User: Calmodulin, the calcium sensor, offers greasy, methionine-rich pockets bordered by acidic residues. How does a small helical binder fill the pockets while accommodating the charge around them?

The target sequence is: MTHLYDLQEFKEAFALFDKDGDGTITIKELGMVMRSLGQNPSQQDLKEMIKEVDFDGNGMIDFNEFLALMANKLRDTDLEEEYITAFKIFDRDGDGLLSAQELKHVLINMGEKLSDQDVEDMIHEVDSDGDGQITLEEFIKLLNWK

The starting binder is: SLIFYAVMFAVLYSRPAKEAERLAKKNRPARIRLLLFDYLFNTAIYRVFNGDPEAEIYINLMVAVYILLRDFLRKLKEEEEEEEEENQ

Predicted structure:
């Protein structure tokens, strides 16, 4: 039941890019989507991406089959395991701390949509002791923030 | 292959992202999740294009953040609908 609802939302989102409504995406449409997301893939990059999901070899993506695979990915994802795994990789020194400065710089670079005060407030809520380092516990609290 | 997953979750996100921007203007946890998703997407794509074996971890975390964002936005929309019913 849950994966069926995710599949329907997938189809509705992709309708914005599938202008023909035939349930396929061309390499051109894939390129347009990536550029709208701020990326600039080469033609070779796009061909390699389509090759991996073009099960019938026609140079197009069969949305219905791929959407089912994506819904399975959502169902199989364990949120806490992914948070812990990612934190361990981001924590290059293995000291249990993540640089708040790097997070702050990312947020400030997107400051067109956020005020500097919003960025400072978010960092302050995560970095409770103000030392510029974020513990695993603080990182998880940010991701689960209600 | 990893790039394709990242693009498809970003496309899935783009439909609710307009709704998320509207809701996130008044909800800071939603704004944090939006910004984190965007950061993870861009970082994952960059690492895949450079052949970084750790790129999959960023994609998996991006998917996890997408799940959190989706669930949180659903809750905010339900709260908004309840307020509208009370005001009618």
């Amino acid at each position: 039941m849950t994966h069926l609802y995710d599949l329907q939302e997938f189809k509705e989102a992709f309708a914005l890019f599938d202008k023909d409504g035939d349930g396929t995406i061309t390499i051109k449409e894939l390129g347009m989507v990536m550029r709208s997301l701020g990326q600039n893939p080469s033609q070779q990059d796009l061909k390699e991406m389509i090759k991996e999901v073009d099960f019938d070899g026609n140079g197009m993506i069969d949305f219905n089959e791929f959407l089912a695979l994506m819904a399975n990915k959502l169902r199989d994802t364990d949120l806490e395991e992914e948070y812990i795994t990612a934190f361990k990789i981001f924590d290059r020194d293995g000291d249990g701390l993540l640089s708040a400065q790097e997070l702050k710089h990312v947020l400030i670079n997107m400051g067109e949509k956020l005020s500097d005060q919003d960025v400072e407030d978010m960092i302050h809520e995560v970095d409770s002791d103000g030392d510029g380092q974020i513990t695993l516990e603080e990182f998880i609290k940010l991701l689960n923030w209600k | 292959s990893l790039i394709f997953y990242a693009v498809m979750f970003a496309v899935l996100y783009s439909r609710p992202a307009k709704e998320a921007e509207r809701l996130a203007k008044k909800n800071r946890p939603a704004r944090i999740r939006l910004l984190l998703f965007d950061y993870l997407f861009n970082t994952a794509i960059y690492r895949v294009f450079n052949g970084d074996p750790e790129a999959e971890i960023y994609i998996n975390l991006m998917v996890a953040v997408y799940i959190l964002l989706r669930d949180f936005l659903r809750k905010l929309k339900e709260e908004e609908e309840e307020e509208e019913e009370e005001n009618q």

Expert: It needs nonpolar side chains that fit the pockets and polar partners for their rims. Every structure and binding outcome here is computed, not measured. Each round makes replacements in the baseline, the best binder so far.

User: Is R33Y with I45N a gain, a loss or neutral for binding?

Expert: A predicted loss. In binder helix 2, Arg33 hydrogen-bonds to the target's backbone at Leu143 and Trp145, while Ile45 rests against target Gln39. The variant has no reliable pose, so the starting design remains the baseline.

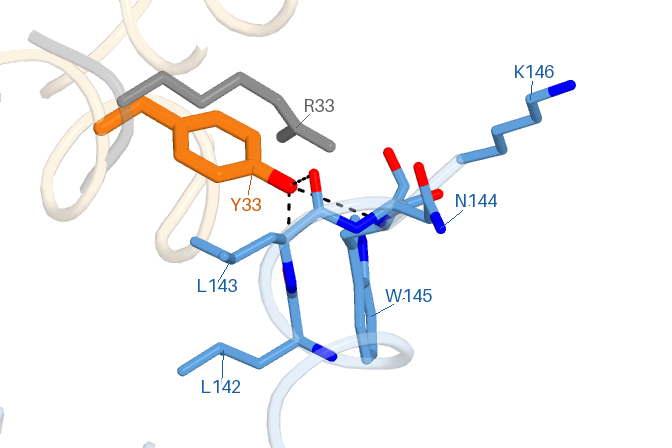
R33Y near target Leu143 and Trp145, with the old side chain gray, the new one orange and target residues blue. Throughout, dashed lines are the polar contacts of just the one model drawn; the text follows the consensus of the predictions, so the two can differ.

User: Do I3Y, L12Q and R33A push affinity up or down?

Expert: Down, by prediction. These remove Arg33 and change helix 1 residues that touch target Met49 and Phe10. Again the binding position is uncertain, leaving the new contacts unknown.

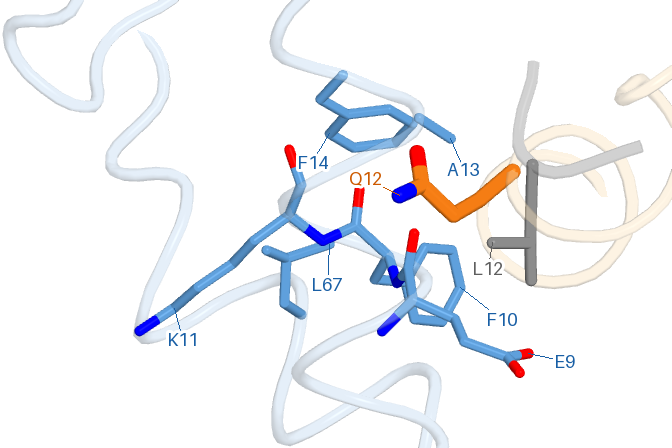
L12Q overlaid on the baseline pose, near target Phe10, Ala13 and Phe14.

User: How do R33W and R70Q affect recognition of the target?

Expert: Predicted recognition suffers, with no dependable pose. Glutamine cannot reproduce the salt bridge from Arg70, in helix 3, to target Asp6. Arg33 is the common thread so far, though it never changes alone.

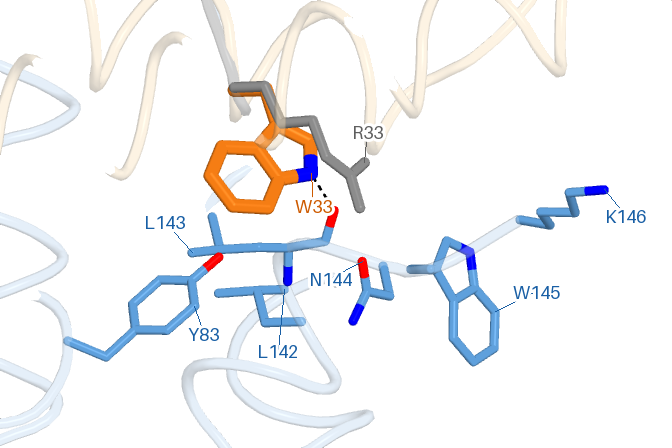
R33W near target Leu143 and Trp145.

User: How would you label L2P, F4L and P16A?

Expert: A large predicted gain, and the new baseline. In helix 1, Leu4 keeps Phe4's contacts with target Met49, Val53 and Ile61 and adds Leu30 and Leu69. Leucine may fit this pocket better than a flat ring. Positions 2 and 16 make no consistent contact, but moving a proline out of the helix toward its start could steady it. The pose also shifts, so credit cannot be separated.

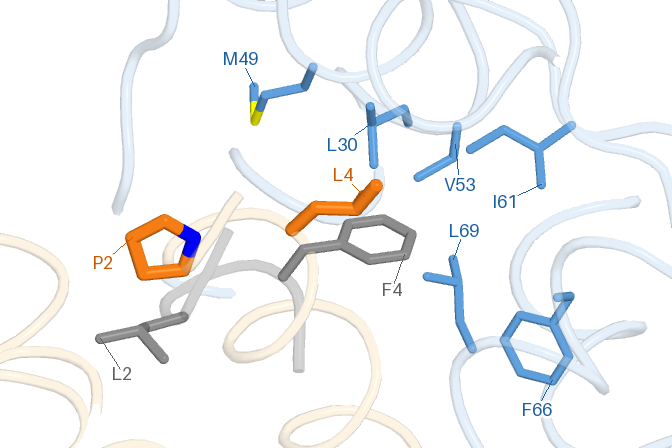
F4L and L2P, with target Leu30, Met49, Val53, Ile61 and Leu69.

User: Which way do A30E and L61V move affinity?

Expert: Sharply down, in the model. Position 30 still touches target Trp145. In helix 3, Val61 keeps target Thr85 but loses leucine's contact with Ala86 and backbone hydrogen bond to Glu82, perhaps because it is shorter.

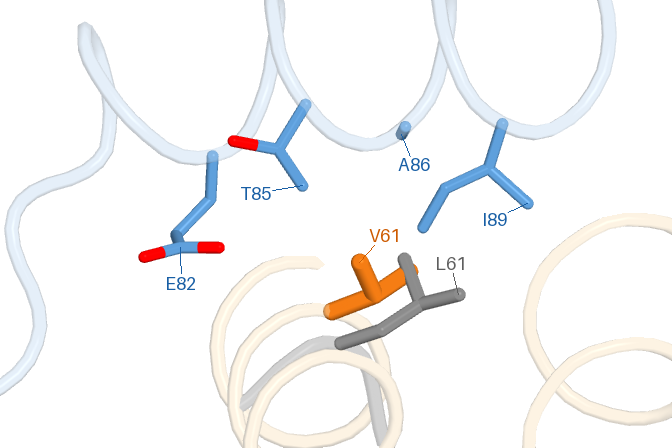
L61V near target Glu82, Thr85 and Ala86.

User: What happens to recognition with F9L and I67L?

Expert: It is predicted to suffer. Phe9 spans target Met70, Lys73 and Leu74, whereas leucine reaches only Met70. Ile67 touches target His3, Leu74, Thr77 and Leu79, and its isomer keeps only Leu74. Shape seems to matter as well as greasiness.

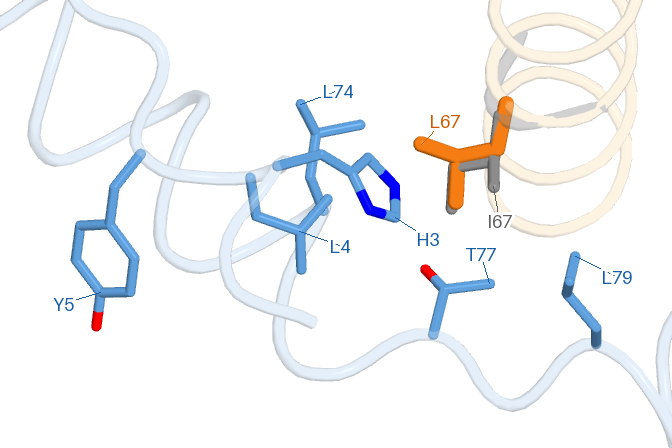
I67L near target His3, Leu74, Thr77 and Leu79.

User: Gain, loss or neutral for M8I, L36W and F37E?

Expert: A large predicted loss. Ile8 trades target Leu69 for Phe17. In helix 2, Trp36 finds new partners, including target Met122 and Val126, but abandons Phe90, Leu107 and Leu143. Glu37 loses phenylalanine's contact with Leu143 too. Bulk and charge may both disturb this nonpolar pocket.

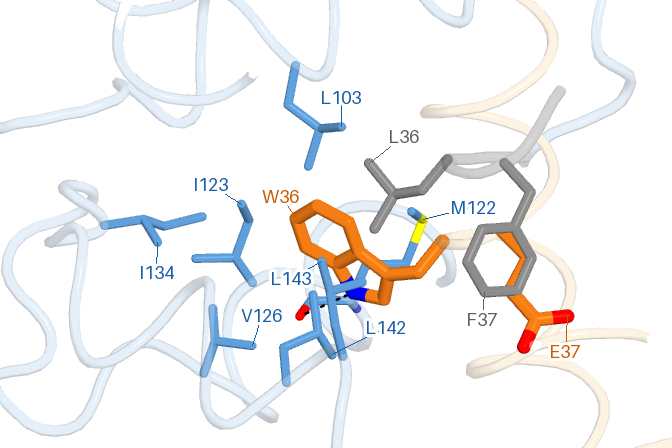
L36W and F37E near target Met122, Val126, Leu142 and Leu143.

User: Up or down with L4Y, L12H and I32V?

Expert: Down, as computed. Tyr4 loses target Leu30, Met49 and Ile61, consistent with that pocket preferring leucine to a ring. His12 gives up target Phe10 and Ala13 for Phe63. Val32 keeps isoleucine's partners and adds target Val119, making it a less likely culprit.

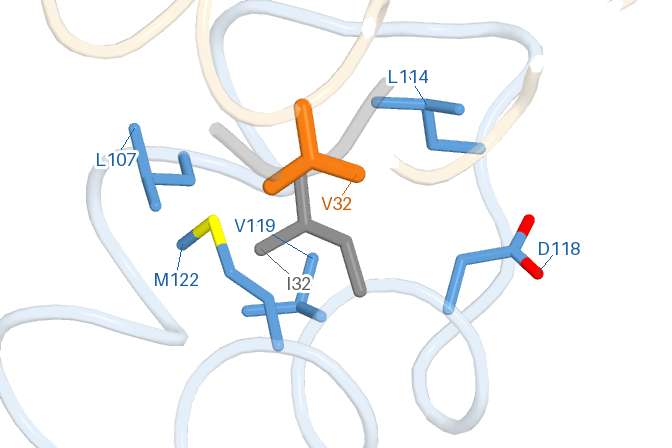
I32V near target Leu114, Asp118, Val119 and Met122.

User: And recognition with D38Y and I67F?

Expert: It suffers badly in the prediction. Tyr38 sits against target Met110, which aspartate only grazes, but Phe67 loses target Thr77 and Leu79. The ring may fit poorly where isoleucine nestles.

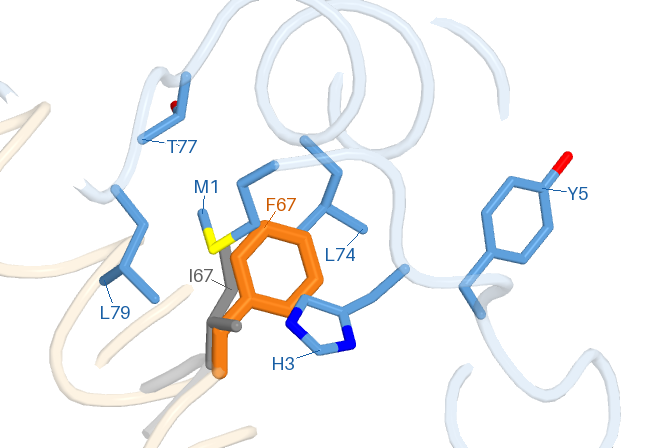
I67F near target His3, Leu74, Thr77 and Leu79.

User: How do you classify S1N, P29F and L36Q?

Expert: As a large predicted loss. Asn1 keeps the backbone hydrogen bond to target Glu52, and Phe29 gains contact around target Met122 and Trp145. Gln36, however, loses target Phe90 and Leu107. Burying a polar amide in that pocket is plausibly costly.

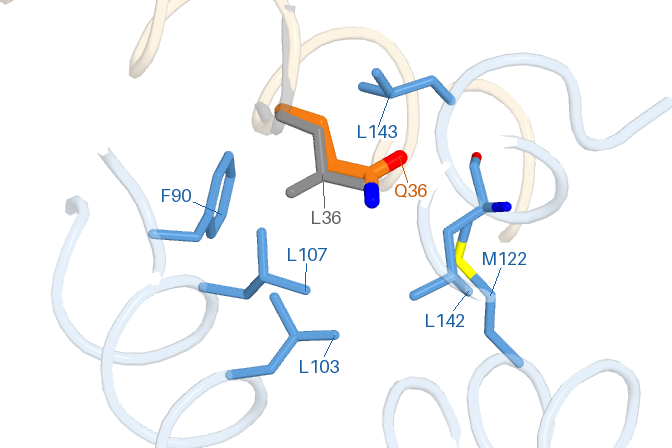
L36Q near target Phe90, Leu107, Leu142 and Leu143.

User: Do L76A and E79D raise or lower affinity?

Expert: Neither, the prediction suggests, so the baseline stays. Both helix 3 positions lose target Trp145, and position 79 loses its salt bridge to target Lys146. These peripheral contacts appear dispensable.

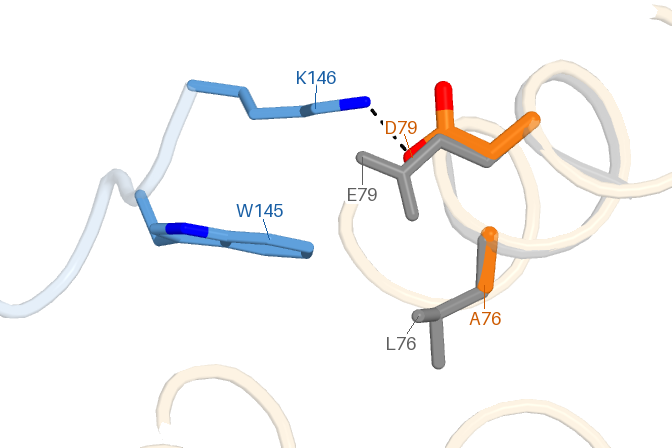
E79D and L76A near target Trp145 and Lys146.

User: What do R33F and N60E do to recognition?

Expert: Predicted recognition suffers greatly, and no trustworthy pose emerges. Baseline Arg33 pairs with target Glu125, hydrogen-bonds to the Leu142 backbone and lies against Trp145. Phenylalanine cannot supply those polar bonds. Asn60 bonds to target Lys73 beside Glu82, which might repel a glutamate.

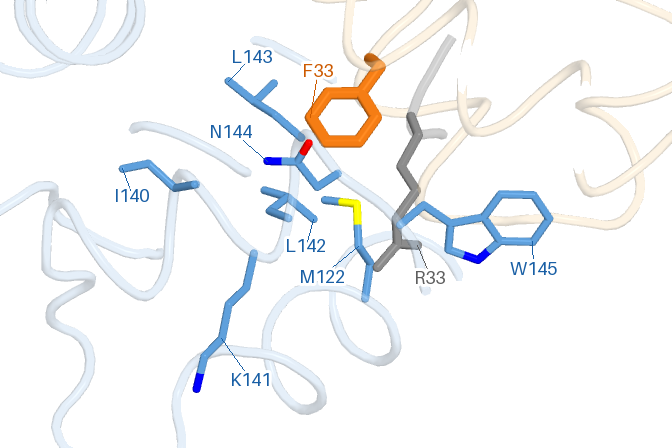
R33F overlaid on the baseline pose, near target Leu142, Leu143 and Trp145.

User: What label fits L35N, A64T and I67M?

Expert: A large loss, as modelled. Asn35 gains a hydrogen bond to the target's Leu107 backbone but loses Glu112 and Leu114. Thr64 adds target Leu79, while Met67 loses target His3 and Thr77. The new bond may not repay the lost packing.

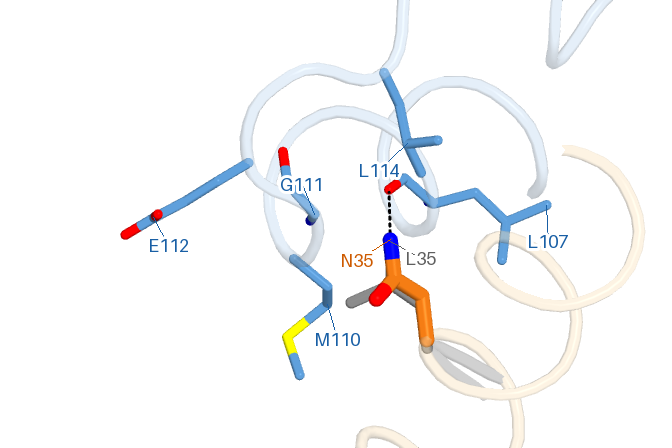
L35N near target Leu107, Met110, Glu112 and Leu114.

User: Where does affinity go with I32T, R33M and E79R?

Expert: Far down, by prediction. Threonine adds polarity beside target Leu114 and Met122, methionine removes Arg33's charge, and arginine reverses the charge facing target Lys146. As with every Arg33 replacement so far, the pose is unresolved.

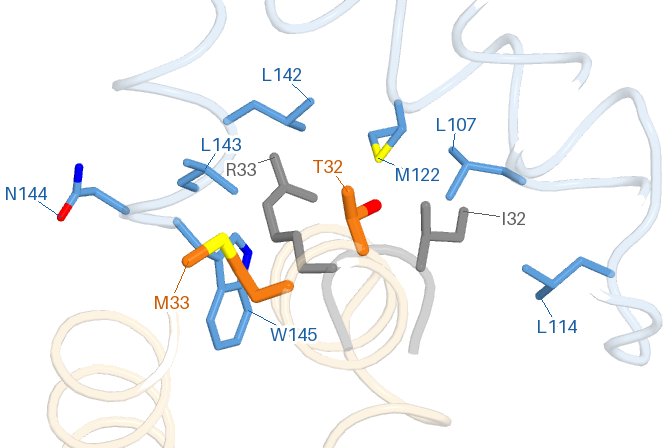
I32T and R33M overlaid on the baseline pose, near target Leu114, Met122 and Trp145.

User: How does recognition respond to L61I and A64Q?

Expert: It is expected to suffer greatly. Ile61 adds target Ile89 but loses the backbone bond to Glu82, and Gln64 adds target Leu79. Nearby, binder Tyr66 loses target Leu74 and binder Ile67 loses Thr77. Crowding may displace helix 3, though the contacts hardly explain so large a drop.

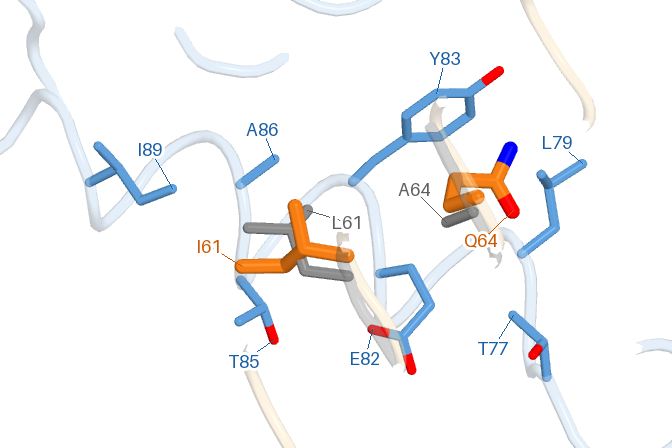
L61I and A64Q near target Leu79, Glu82, Ala86 and Ile89.

User: Are R28N, I32T and E79F a gain, a loss or neutral?

Expert: Neutral in the prediction, leaving the baseline unchanged. Asn28 exchanges a salt bridge with target Asp118 for a hydrogen bond. Thr32 keeps target Met122 and trades Leu114 and Asp118 for Val119, while Phe79 has no lasting contact. Tolerance of I32T here points further toward Arg33 in the earlier loss.

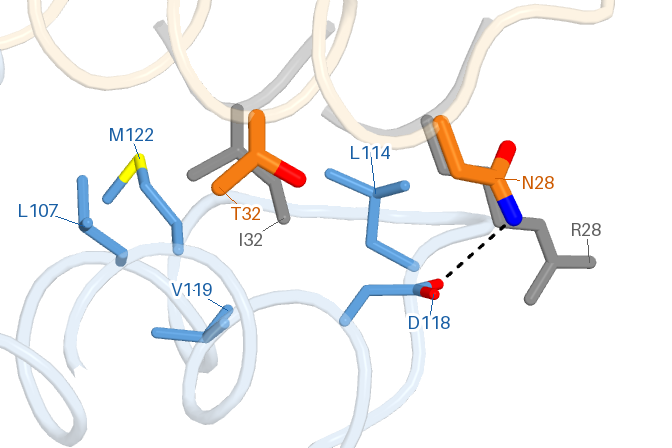
I32T and R28N near target Leu114, Asp118, Val119 and Met122.

User: Do M8F and L36M send affinity up or down?

Expert: Up, by prediction, and this becomes the baseline. Phe8 keeps target Phe66, Leu69 and Met70 and adds Phe17 and Ile25. Met36 keeps target Phe90, Leu107, Leu142 and Leu143 and adds Met122 and Phe139. Each seems to fill its pocket more fully without surrendering old partners, though their shares are unknown.

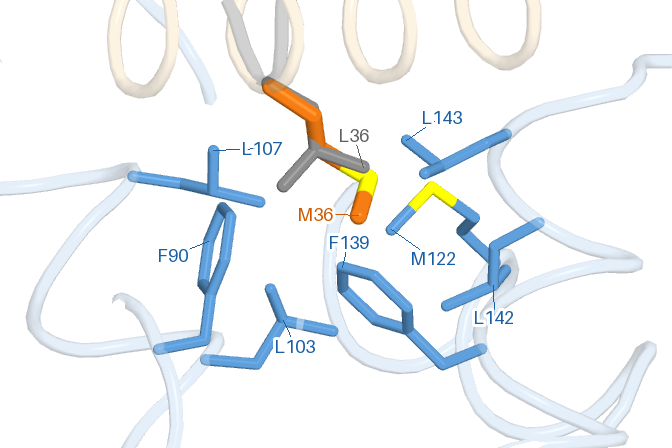
L36M near target Phe90, Leu107, Met122 and Phe139.

User: What is the effect of R15L, F37M and A64G on recognition?

Expert: Predicted recognition looks essentially the same, so the baseline stands. Leu15 loses the salt bridge to target Glu12 but still lies against Glu12, Ala13 and Leu16. Met37 only brushes target Leu143, and Gly64 only brushes Glu82 and its neighbors. The lost interactions seem to contribute little.

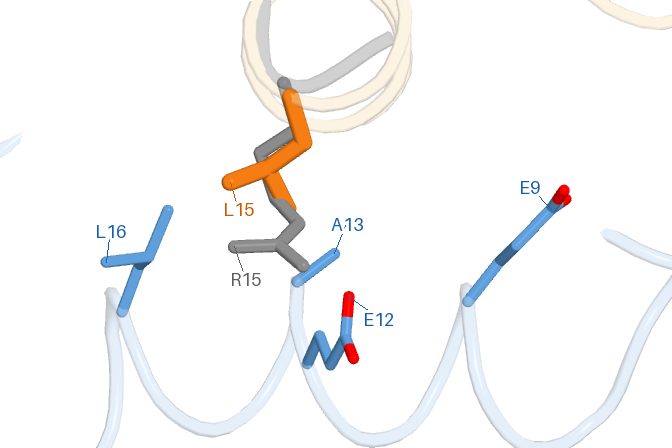
R15L near target Glu12, Ala13 and Leu16.

User: How would you label L40P with F49M?

Expert: A predicted loss. Pro40 keeps target Phe90 but loses Ala86 and Ile89, and proline probably strains helix 2. Met49 on the binder keeps target Gln39 but loses Leu37.

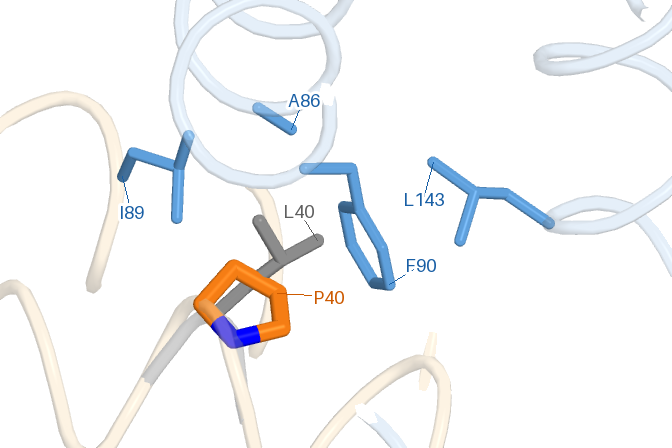
L40P near target Ala86, Ile89 and Phe90.

User: Which design is best overall, and what does this target want?

Expert: The best carries L2P, F4L, P16A, M8F and L36M. It is predicted to bind far better than the start, with a confidently modelled interface.

Its sequence is: SPILYAVFFAVLYSRAAKEAERLAKKNRPARIRLLMFDYLFNTAIYRVFNGDPEAEIYINLMVAVYILLRDFLRKLKEEEEEEEEENQ

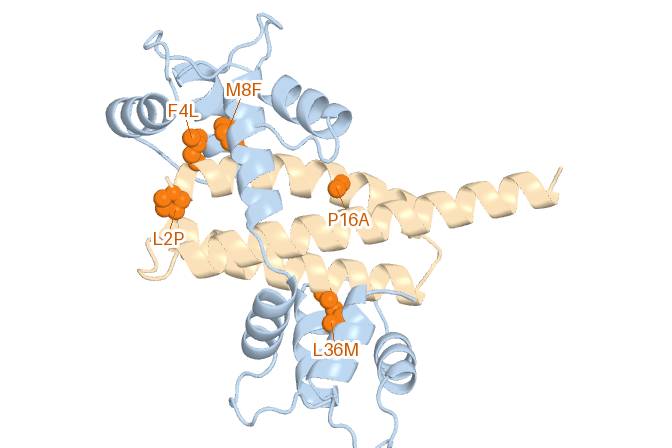
The whole final complex, with the target pale blue, the binder pale orange and side chains that differ from the start as orange spheres.

The predictions favor close nonpolar fits in both target lobes. In one, binder Leu4 lies among target Leu30, Met49 and Val53, and binder Phe8 between target Phe17 and Phe66. In the other, flexible binder Met36 reaches from target Phe90 to Phe139. They also favor keeping the binder's aromatic Phe9, its aliphatic Leu35, Leu40, Leu61 and Ile67, and a small residue at 64. The most suggestive polar anchor is binder Arg33, which meets both target Glu125 and the target's backbone, whereas the salt bridges from binder positions 15, 28 and 79 look optional.

Because replacements come in groups, these preferences are inferences. The predictions argue against removing Arg33, placing a ring at 4 or 67, putting a bulky or polar residue at 36, or introducing proline mid-helix.